Interviewer: The target is a hydrogenase maturation protease from Chromatiaceae: MMRIESAPAAAPILVFGIGNPSRGDDALGPLLIERLMREQAVGRLPGVDLLTDFQFQPEHALDLRTRRQLVVVDANLNGAAPFAVHRLAPDAGMSHSTHAMGAAELLAITLRLYGRAPDAWLLAVRGVDFELGSDLSSPARDHLDAVTDYLIECRCRLVSRRQFSIQALSA

The starting minibinder is: MSREEIIKKAIEIFEALAEHRRSRGYSSRYYRSLFRNLSYEDLAHLKNYSDDELRQIYELLMLIYEYHVVRRAR

A model of the two together, with the target as the first chain:
């Protein structure tokens, strides 16, 4: 296995924000990660690593291989406002599109290579305006606030309950 | 395939990916997960890796090459 001589141990939870910051509300994933980094700096997200990228790539399997849980945050034009929560499962179905690798395909690669994959969730945050060069829309700002609060509350409960599950938070 | 052949091919693919990154003028953003987790120093020690570790590295490098070099060349 690759040596990580001076790198800190990977946290058990990875939150991965996907999106293009130059395309309006497609910035929701990256902006969430930026907000969570500020919360982490003040001590609110123990046991969480934060990543962002424009799209998934096969090398992201290296970032997933040791994680207990993965939370993917992505913008959605047609989903429920402010956001919807979906379970992700590995799916070895092939994407022949030149545009994007999906999270399910990445999970399948991770499982194939390493014999395991994290428990995975998609937080699909409702966006409104995806025009190139647009700022984040006002509704999207409200949706970003909502999903940020949800994730912080989710992690706070986990520290007190020993178990992370997005579905378990709705009690 | 022998361990020596796997090691040789893994090094060849890694070098091809490094060249692809340079030739395309990519910023450090592309291939970041790869080069954060696997260095030339790691390649120098592949002979010390277990068979499973070698297979994992080789298969990952093949997937990365197929995705970034072969598929994107079209």
């Amino acid at each position: 296995m690759m040596r990580i001589e001076s790198a800190p141990a990977a946290a058990p939870i990875l939150v991965f924000g996907i999106g293009n910051p130059s395309r309006g509300d497609d910035a929701l994933g990256p902006l969430l990660i930026e907000r969570l980094m500020r919360e982490q700096a003040v001590g609110r997200l123990p046991g969480v690593d934060l990543l962002t990228d424009f799209q998934f790539q096969p090398e992201h399997a290296l970032d997933l291989r040791t994680r207990r849980q993965l939370v993917v945050v992505d913008a959605n034009l047609n989903g429920a406002a402010p956001f919807a929560v979906h379970r992700l499962a590995p799916d070895a179905g092939m994407s022949h599109s030149t545009h994007a690798m999906g999270a399910a395909e990445l999970l399948a690669i991770t499982l194939r290579l390493y014999g395991r994959a994290p428990d995975a969730w998609l937080l699909a945050v409702r966006g409104v305006d995806f025009e190139l060069g647009s700022d984040l829309s006002s509704p999207a700002r409200d949706h970003l606030d909502a999903v940020t609060d949800y994730l912080i509350e989710c992690r706070c409960r986990l520290v007190s309950r020993r178990q992370f599950s997005i579905q378990a938070l709705s009690a | 395939m022998s361990r020596e052949e796997i090691i040789k091919k893994a090094i060849e693919i890694f070098e091809a990916l490094a060249e692809h990154r340079r030739s395309r003028g990519y910023s450090s953003r592309y291939y970041r997960s790869l080069f954060r987790n696997l260095s030339y120093e790691d390649l120098a020690h592949l002979k010390n890796y277990s068979d499973d570790e070698l297979r994992q590295i080789y298969e990952l490098l093949m997937l990365i090459y197929e995705y970034h070099v072969v598929r994107r060349a079209r």

Designer: All structures and binding effects here are a model's predictions, not measurements.

Interviewer: How would binding shift if the binder took on isoleucine 64 to valine?

Designer: It is predicted to strengthen, so this mutant becomes the baseline. Both side chains rest against the target's Glu59 from the binder's fourth helix. Valine is smaller, but the contacts don't explain the gain.

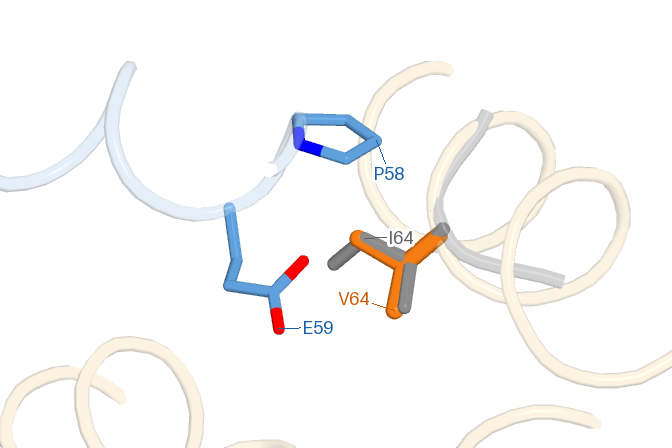
Isoleucine 64 to valine near target Pro58 and Glu59, with the old side chain gray, the new one orange and target residues blue. The close-ups each come from a single predicted structure, whose polar contacts are dashed; the description keeps to bonds found in a majority of the models.

Interviewer: True or false: tyrosine 30 to asparagine, with asparagine 37 to histidine, would boost affinity.

Designer: True, predicted affinity rises, and both changes join the baseline. The binder's loop residue Tyr30 only grazes target Gln57, whereas asparagine's amide hydrogen-bonds to it. His37 keeps its predecessor's packing on target Leu62 and hydrogen bond to Asp63. The new bond may outweigh one that binder Ser33 loses to the target's Glu59 backbone, though either change could be responsible.

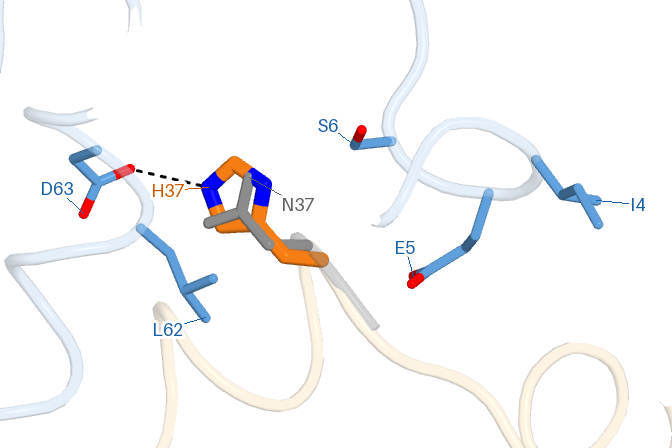
Asparagine 37 to histidine, with target Leu62 and Asp63.

Interviewer: Would glutamate 59 to serine and tyrosine 67 to arginine be worth keeping in the binder?

Designer: No, modelled binding declines. Binder position 59 only skims the target either way. Tyr67, on the fourth helix, lies against target Gln57, Pro58 and Met101. Arginine retains Pro58 and hydrogen-bonds to Gln57 and the His99 backbone, but leaves Met101. That largely nonpolar patch may prefer a ring.

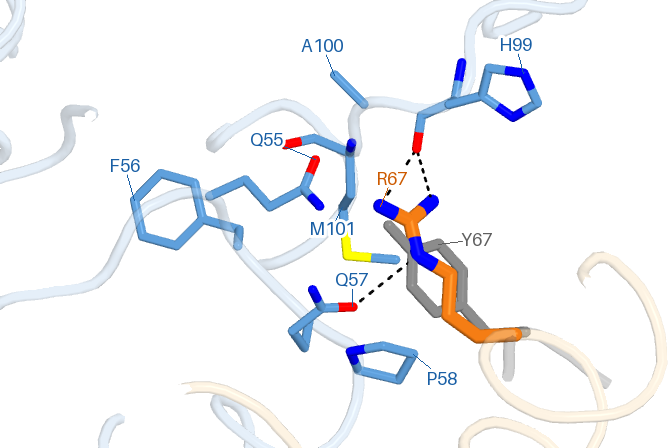
Tyrosine 67 to arginine, with target Gln57, Pro58, His99 and Met101.

Interviewer: What would tyrosine 31 to histidine and tyrosine 67 to methionine do?

Designer: Binding would likely weaken sharply. Met67 packs only against target Pro58. In the binder's loop, position 31 loses its backbone hydrogen bond to target Glu59, and Asn30 loses its bond to Gln57. Binder His68 picks up Gln57 and binder Glu59 meets target Leu113, apparently without compensating.

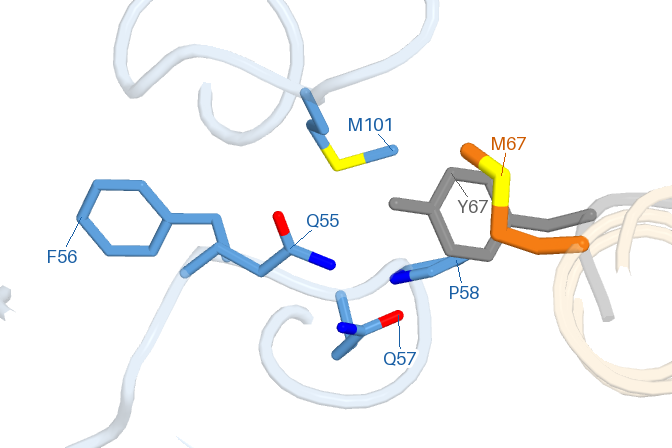
Tyrosine 67 to methionine, with target Gln57, Pro58 and Met101.

Interviewer: True or false: isoleucine 57 to phenylalanine plus leucine 60 to arginine would raise affinity.

Designer: False; predicted affinity falls steeply, and the model can't place this mutant reliably. In the baseline, Ile57 touches target Met2, and Leu60 sits against target Leu62 and Leu113. A charge between those leucines is plausibly costly, though the bulkier phenylalanine may contribute.

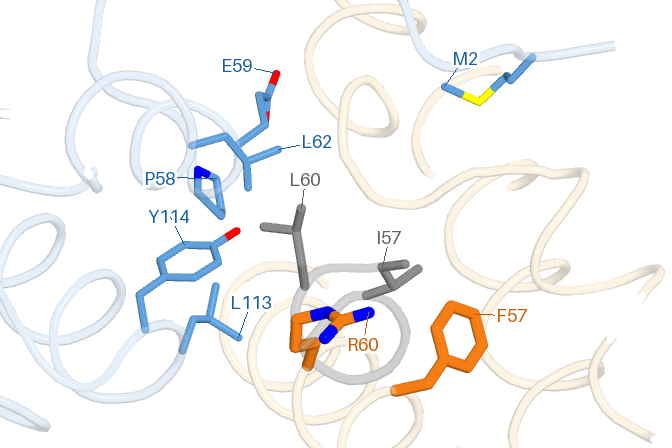
Leucine 60 to arginine and isoleucine 57 to phenylalanine, with target Met2, Leu62 and Leu113.

Interviewer: Are histidine 37 to arginine and glutamine 56 to tyrosine worth adopting?

Designer: No, computed binding drops greatly. Arg37, on the second helix, looks well matched, forming a salt bridge with target Asp63 and a hydrogen bond to the Leu62 backbone. But binder Gln56 hydrogen-bonds to the target's Leu113 backbone and packs on Tyr114, while tyrosine merely leans on Leu113. I suspect that loss matters more.

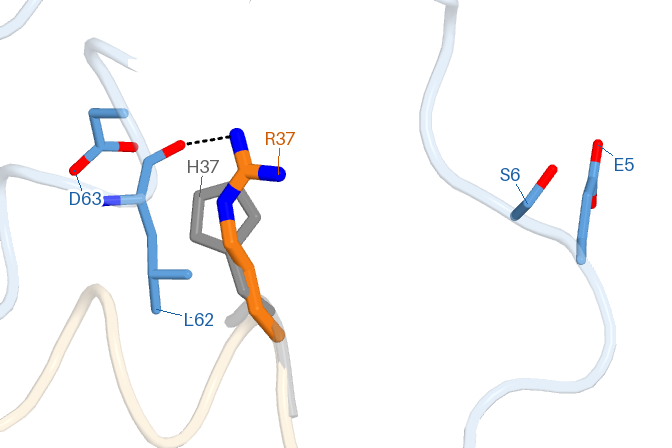
Histidine 37 to arginine, with target Leu62 and Asp63.

Interviewer: How would binding respond to leucine 60 to methionine and leucine 63 to tryptophan?

Designer: It would probably weaken. Both fourth-helix residues keep their partners and reach further: Met60 to target Pro58 and Glu59, Trp63 to target Ile109. The extra contacts don't explain a decline; perhaps leucine's compact shape fits better.

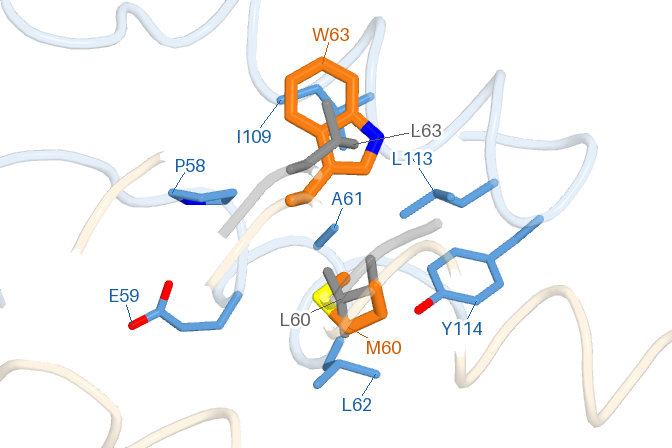
Leucine 60 to methionine and leucine 63 to tryptophan, with target Pro58, Leu62, Ile109 and Leu113.

Interviewer: True or false: aspartate 42 to valine with arginine 72 to lysine would improve affinity.

Designer: False; expected affinity goes down. Asp42, on the third helix, has no stable partner in this baseline, while valine reaches target Met2. Near the binder's end, Arg72 brushes target Gln55 and lysine doesn't. These small differences leave the cause unclear.

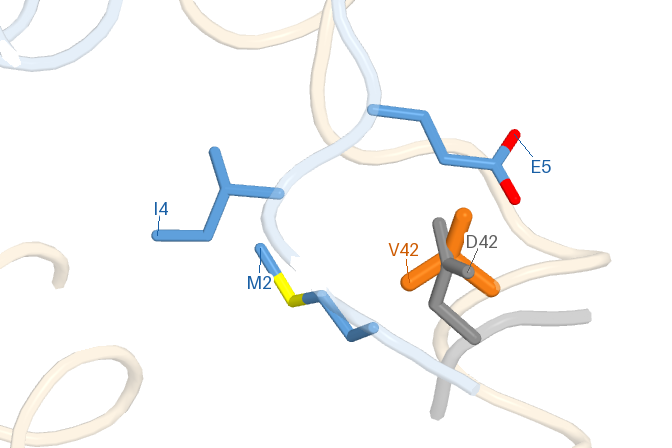
Aspartate 42 to valine, with target Met2, Ile4 and Glu5.

Interviewer: Would you keep arginine 32 to histidine and aspartate 42 to methionine?

Designer: No, predicted binding declines. The second helix's Arg32 forms a salt bridge with target Asp53, which the shorter, mostly neutral histidine loses. That is the likelier cause, since Met42, like aspartate, finds no lasting partner.

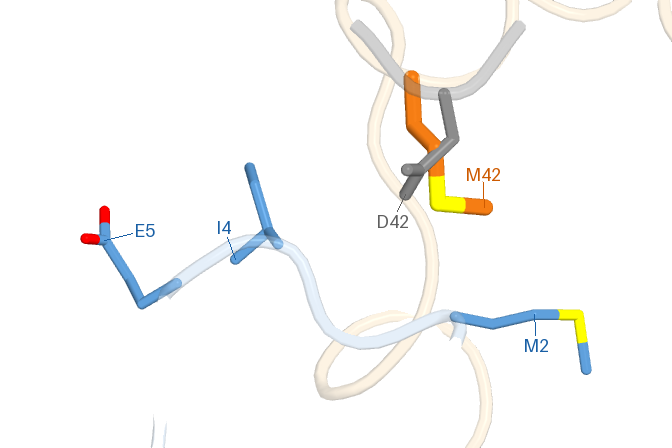
Aspartate 42 to methionine, with target Met2, Ile4 and Glu5.

Interviewer: What happens with tyrosine 49 to serine and valine 64 back to isoleucine?

Designer: Binding would probably stay about level, so the baseline stands. Serine drops a faint loop contact with target Met1, Ile64 still meets target Glu59, and binder Arg71 gains a salt bridge to target Glu105. Valine's earlier advantage may be offset here, or depend on context.

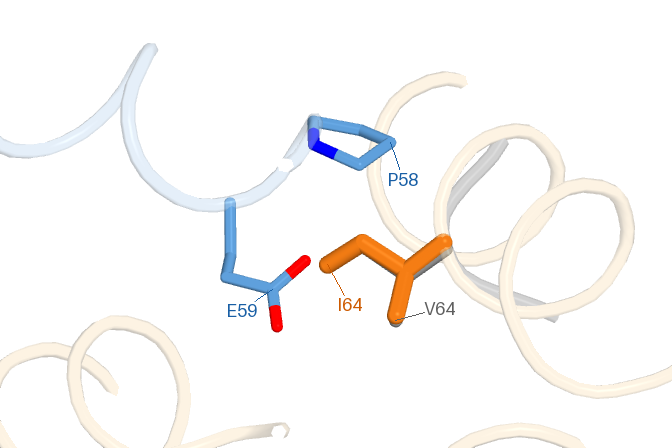
Valine 64 to isoleucine, with target Pro58 and Glu59.

Interviewer: True or false: histidine 37 back to asparagine, with glutamine 56 to valine, would boost affinity.

Designer: False; modelled affinity falls a long way. The binder shifts, Asn37 lets go of target Leu62 and Asp63, and the loop at 29 to 31 loses its hold, despite a new salt bridge from binder Glu59 to target Arg112. Val56 touches target Tyr114, but its side chain cannot hydrogen-bond to Leu113. Asparagine worked at 37 earlier, which casts suspicion on valine.

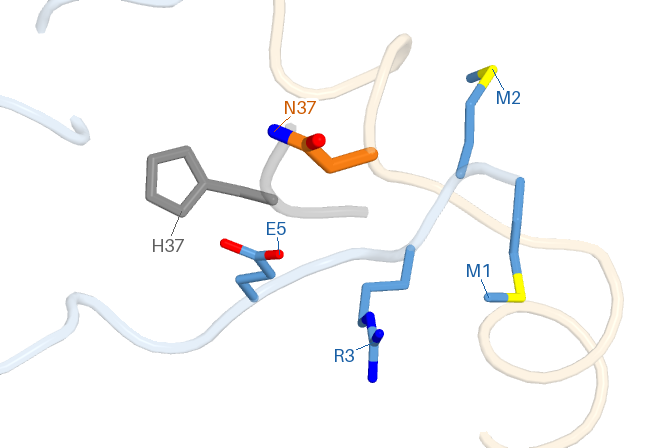
Histidine 37 to asparagine, with the old binder laid onto the new pose, near target Met1, Met2, Arg3 and Glu5.

Interviewer: Would glutamate 53 to asparagine and glutamine 56 to methionine be worth keeping?

Designer: No, predicted binding is much weaker. On the fourth helix, position 53 trades a salt bridge with target Arg3 for a hydrogen bond and packing with Glu5. Met56 retains target Tyr114 but loses the Leu113 backbone bond, again suggesting that glutamine's amide matters.

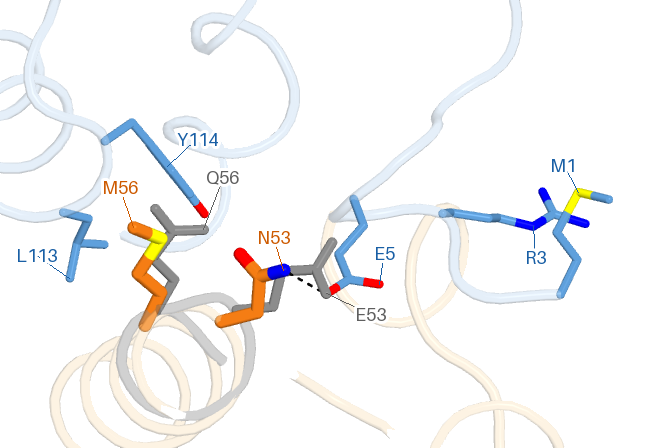
Glutamine 56 to methionine and glutamate 53 to asparagine, with target Arg3, Glu5, Leu113 and Tyr114.

Interviewer: How would binding shift with phenylalanine 14 to tyrosine and arginine 29 to threonine?

Designer: It would probably strengthen, and this mutant becomes the baseline. The loop's Arg29 rests on target Phe54; threonine instead nestles against Asp53 and hydrogen-bonds to it, as suits a short hydroxyl side chain. Binder Tyr67 slips off target Gln57. Position 14, on the first helix, stays clear of the target, so threonine seems the likelier contributor.

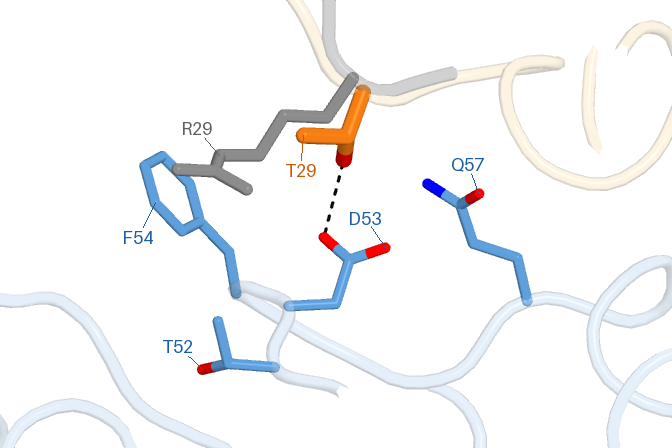
Arginine 29 to threonine, with target Asp53 and Phe54.

Interviewer: True or false: tyrosine 49 to phenylalanine and tyrosine 67 to phenylalanine would raise affinity.

Designer: False; predicted affinity stays about level, and neither is kept. Neither residue at binder position 49 engages the target. Phe67 holds target Pro58 and Met101 and regains Gln57, suggesting the hydroxyl is dispensable.

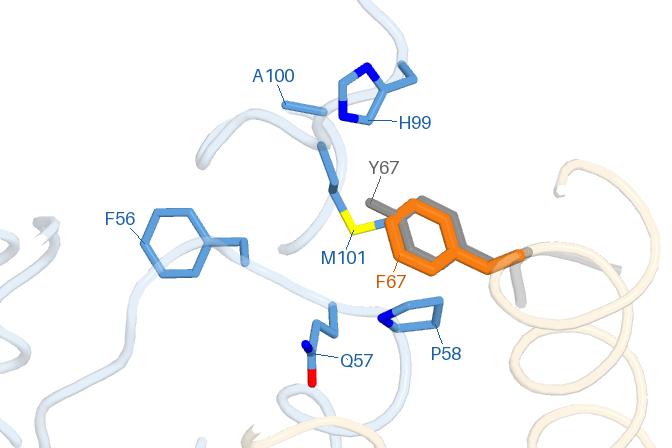
Tyrosine 67 to phenylalanine, with target Gln57, Pro58 and Met101.

Interviewer: Is aspartate 52 to leucine, with tyrosine 67 to phenylalanine, worth adopting?

Designer: Not especially; computed binding barely changes, so the baseline stays. Binder position 52 makes no lasting contact either way, and Phe67 again covers target Gln57, Pro58 and Met101, much like tyrosine.

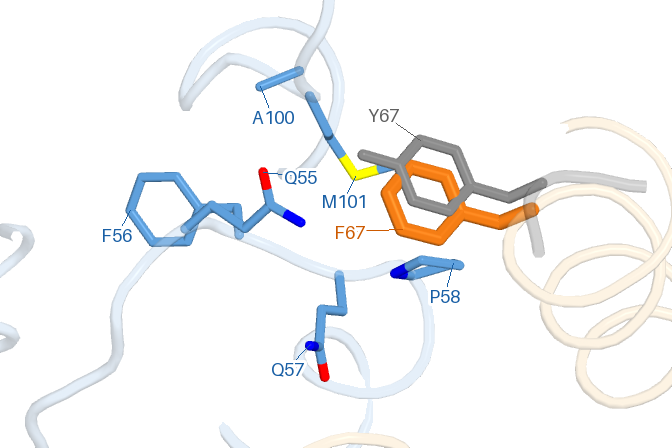
Tyrosine 67 to phenylalanine, with target Phe56, Gln57, Pro58 and Met101.

Interviewer: Which design comes out best?

Designer: The one carrying Tyr14, Thr29, Asn30, His37 and Val64, predicted to bind far better than the start, with a confidently modelled interface: MSREEIIKKAIEIYEALAEHRRSRGYSSTNYRSLFRHLSYEDLAHLKNYSDDELRQIYELLMLVYEYHVVRRAR

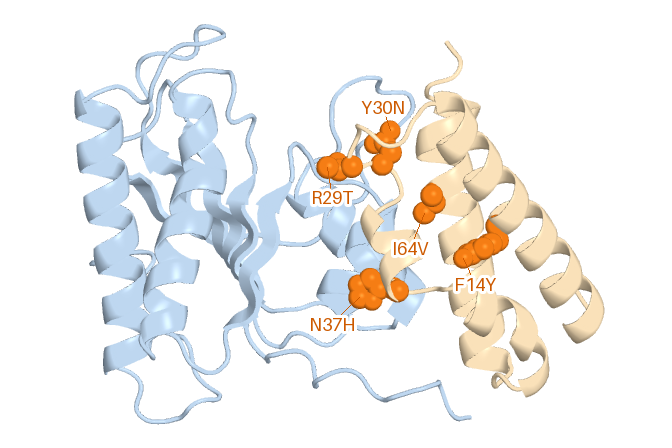
The final complex, with the target pale blue, the binder pale orange and side chains that differ from the start as orange spheres.

Interviewer: What does this target want from a binder?

Designer: The predictions favor short polar residues at binder positions 29 and 30, bonding to target Asp53 and Gln57, and arginine at 32 for Asp53. Binder Ser33, Arg36 and His37 supply hydrogen bonds and positive charge around target Asp63, while binder Tyr31's backbone and His68 bond to target Glu59.

On the fourth helix, they favor leucines at 60 and 63 against the target's Leu62 and Leu113 patch, valine or perhaps isoleucine at 64, and tyrosine or phenylalanine at 67 over target Pro58 and Met101. Glutamine looks best at 56, beside target Tyr114, although its bond to Leu113 is absent from the final model.

They argue against charge at 60, enlarging both leucines, losing the ring at 67, replacing Gln56, or giving up the salt bridges of binder Arg32 and Glu53. Those warnings all come from paired changes, so the blame on any single residue remains an inference.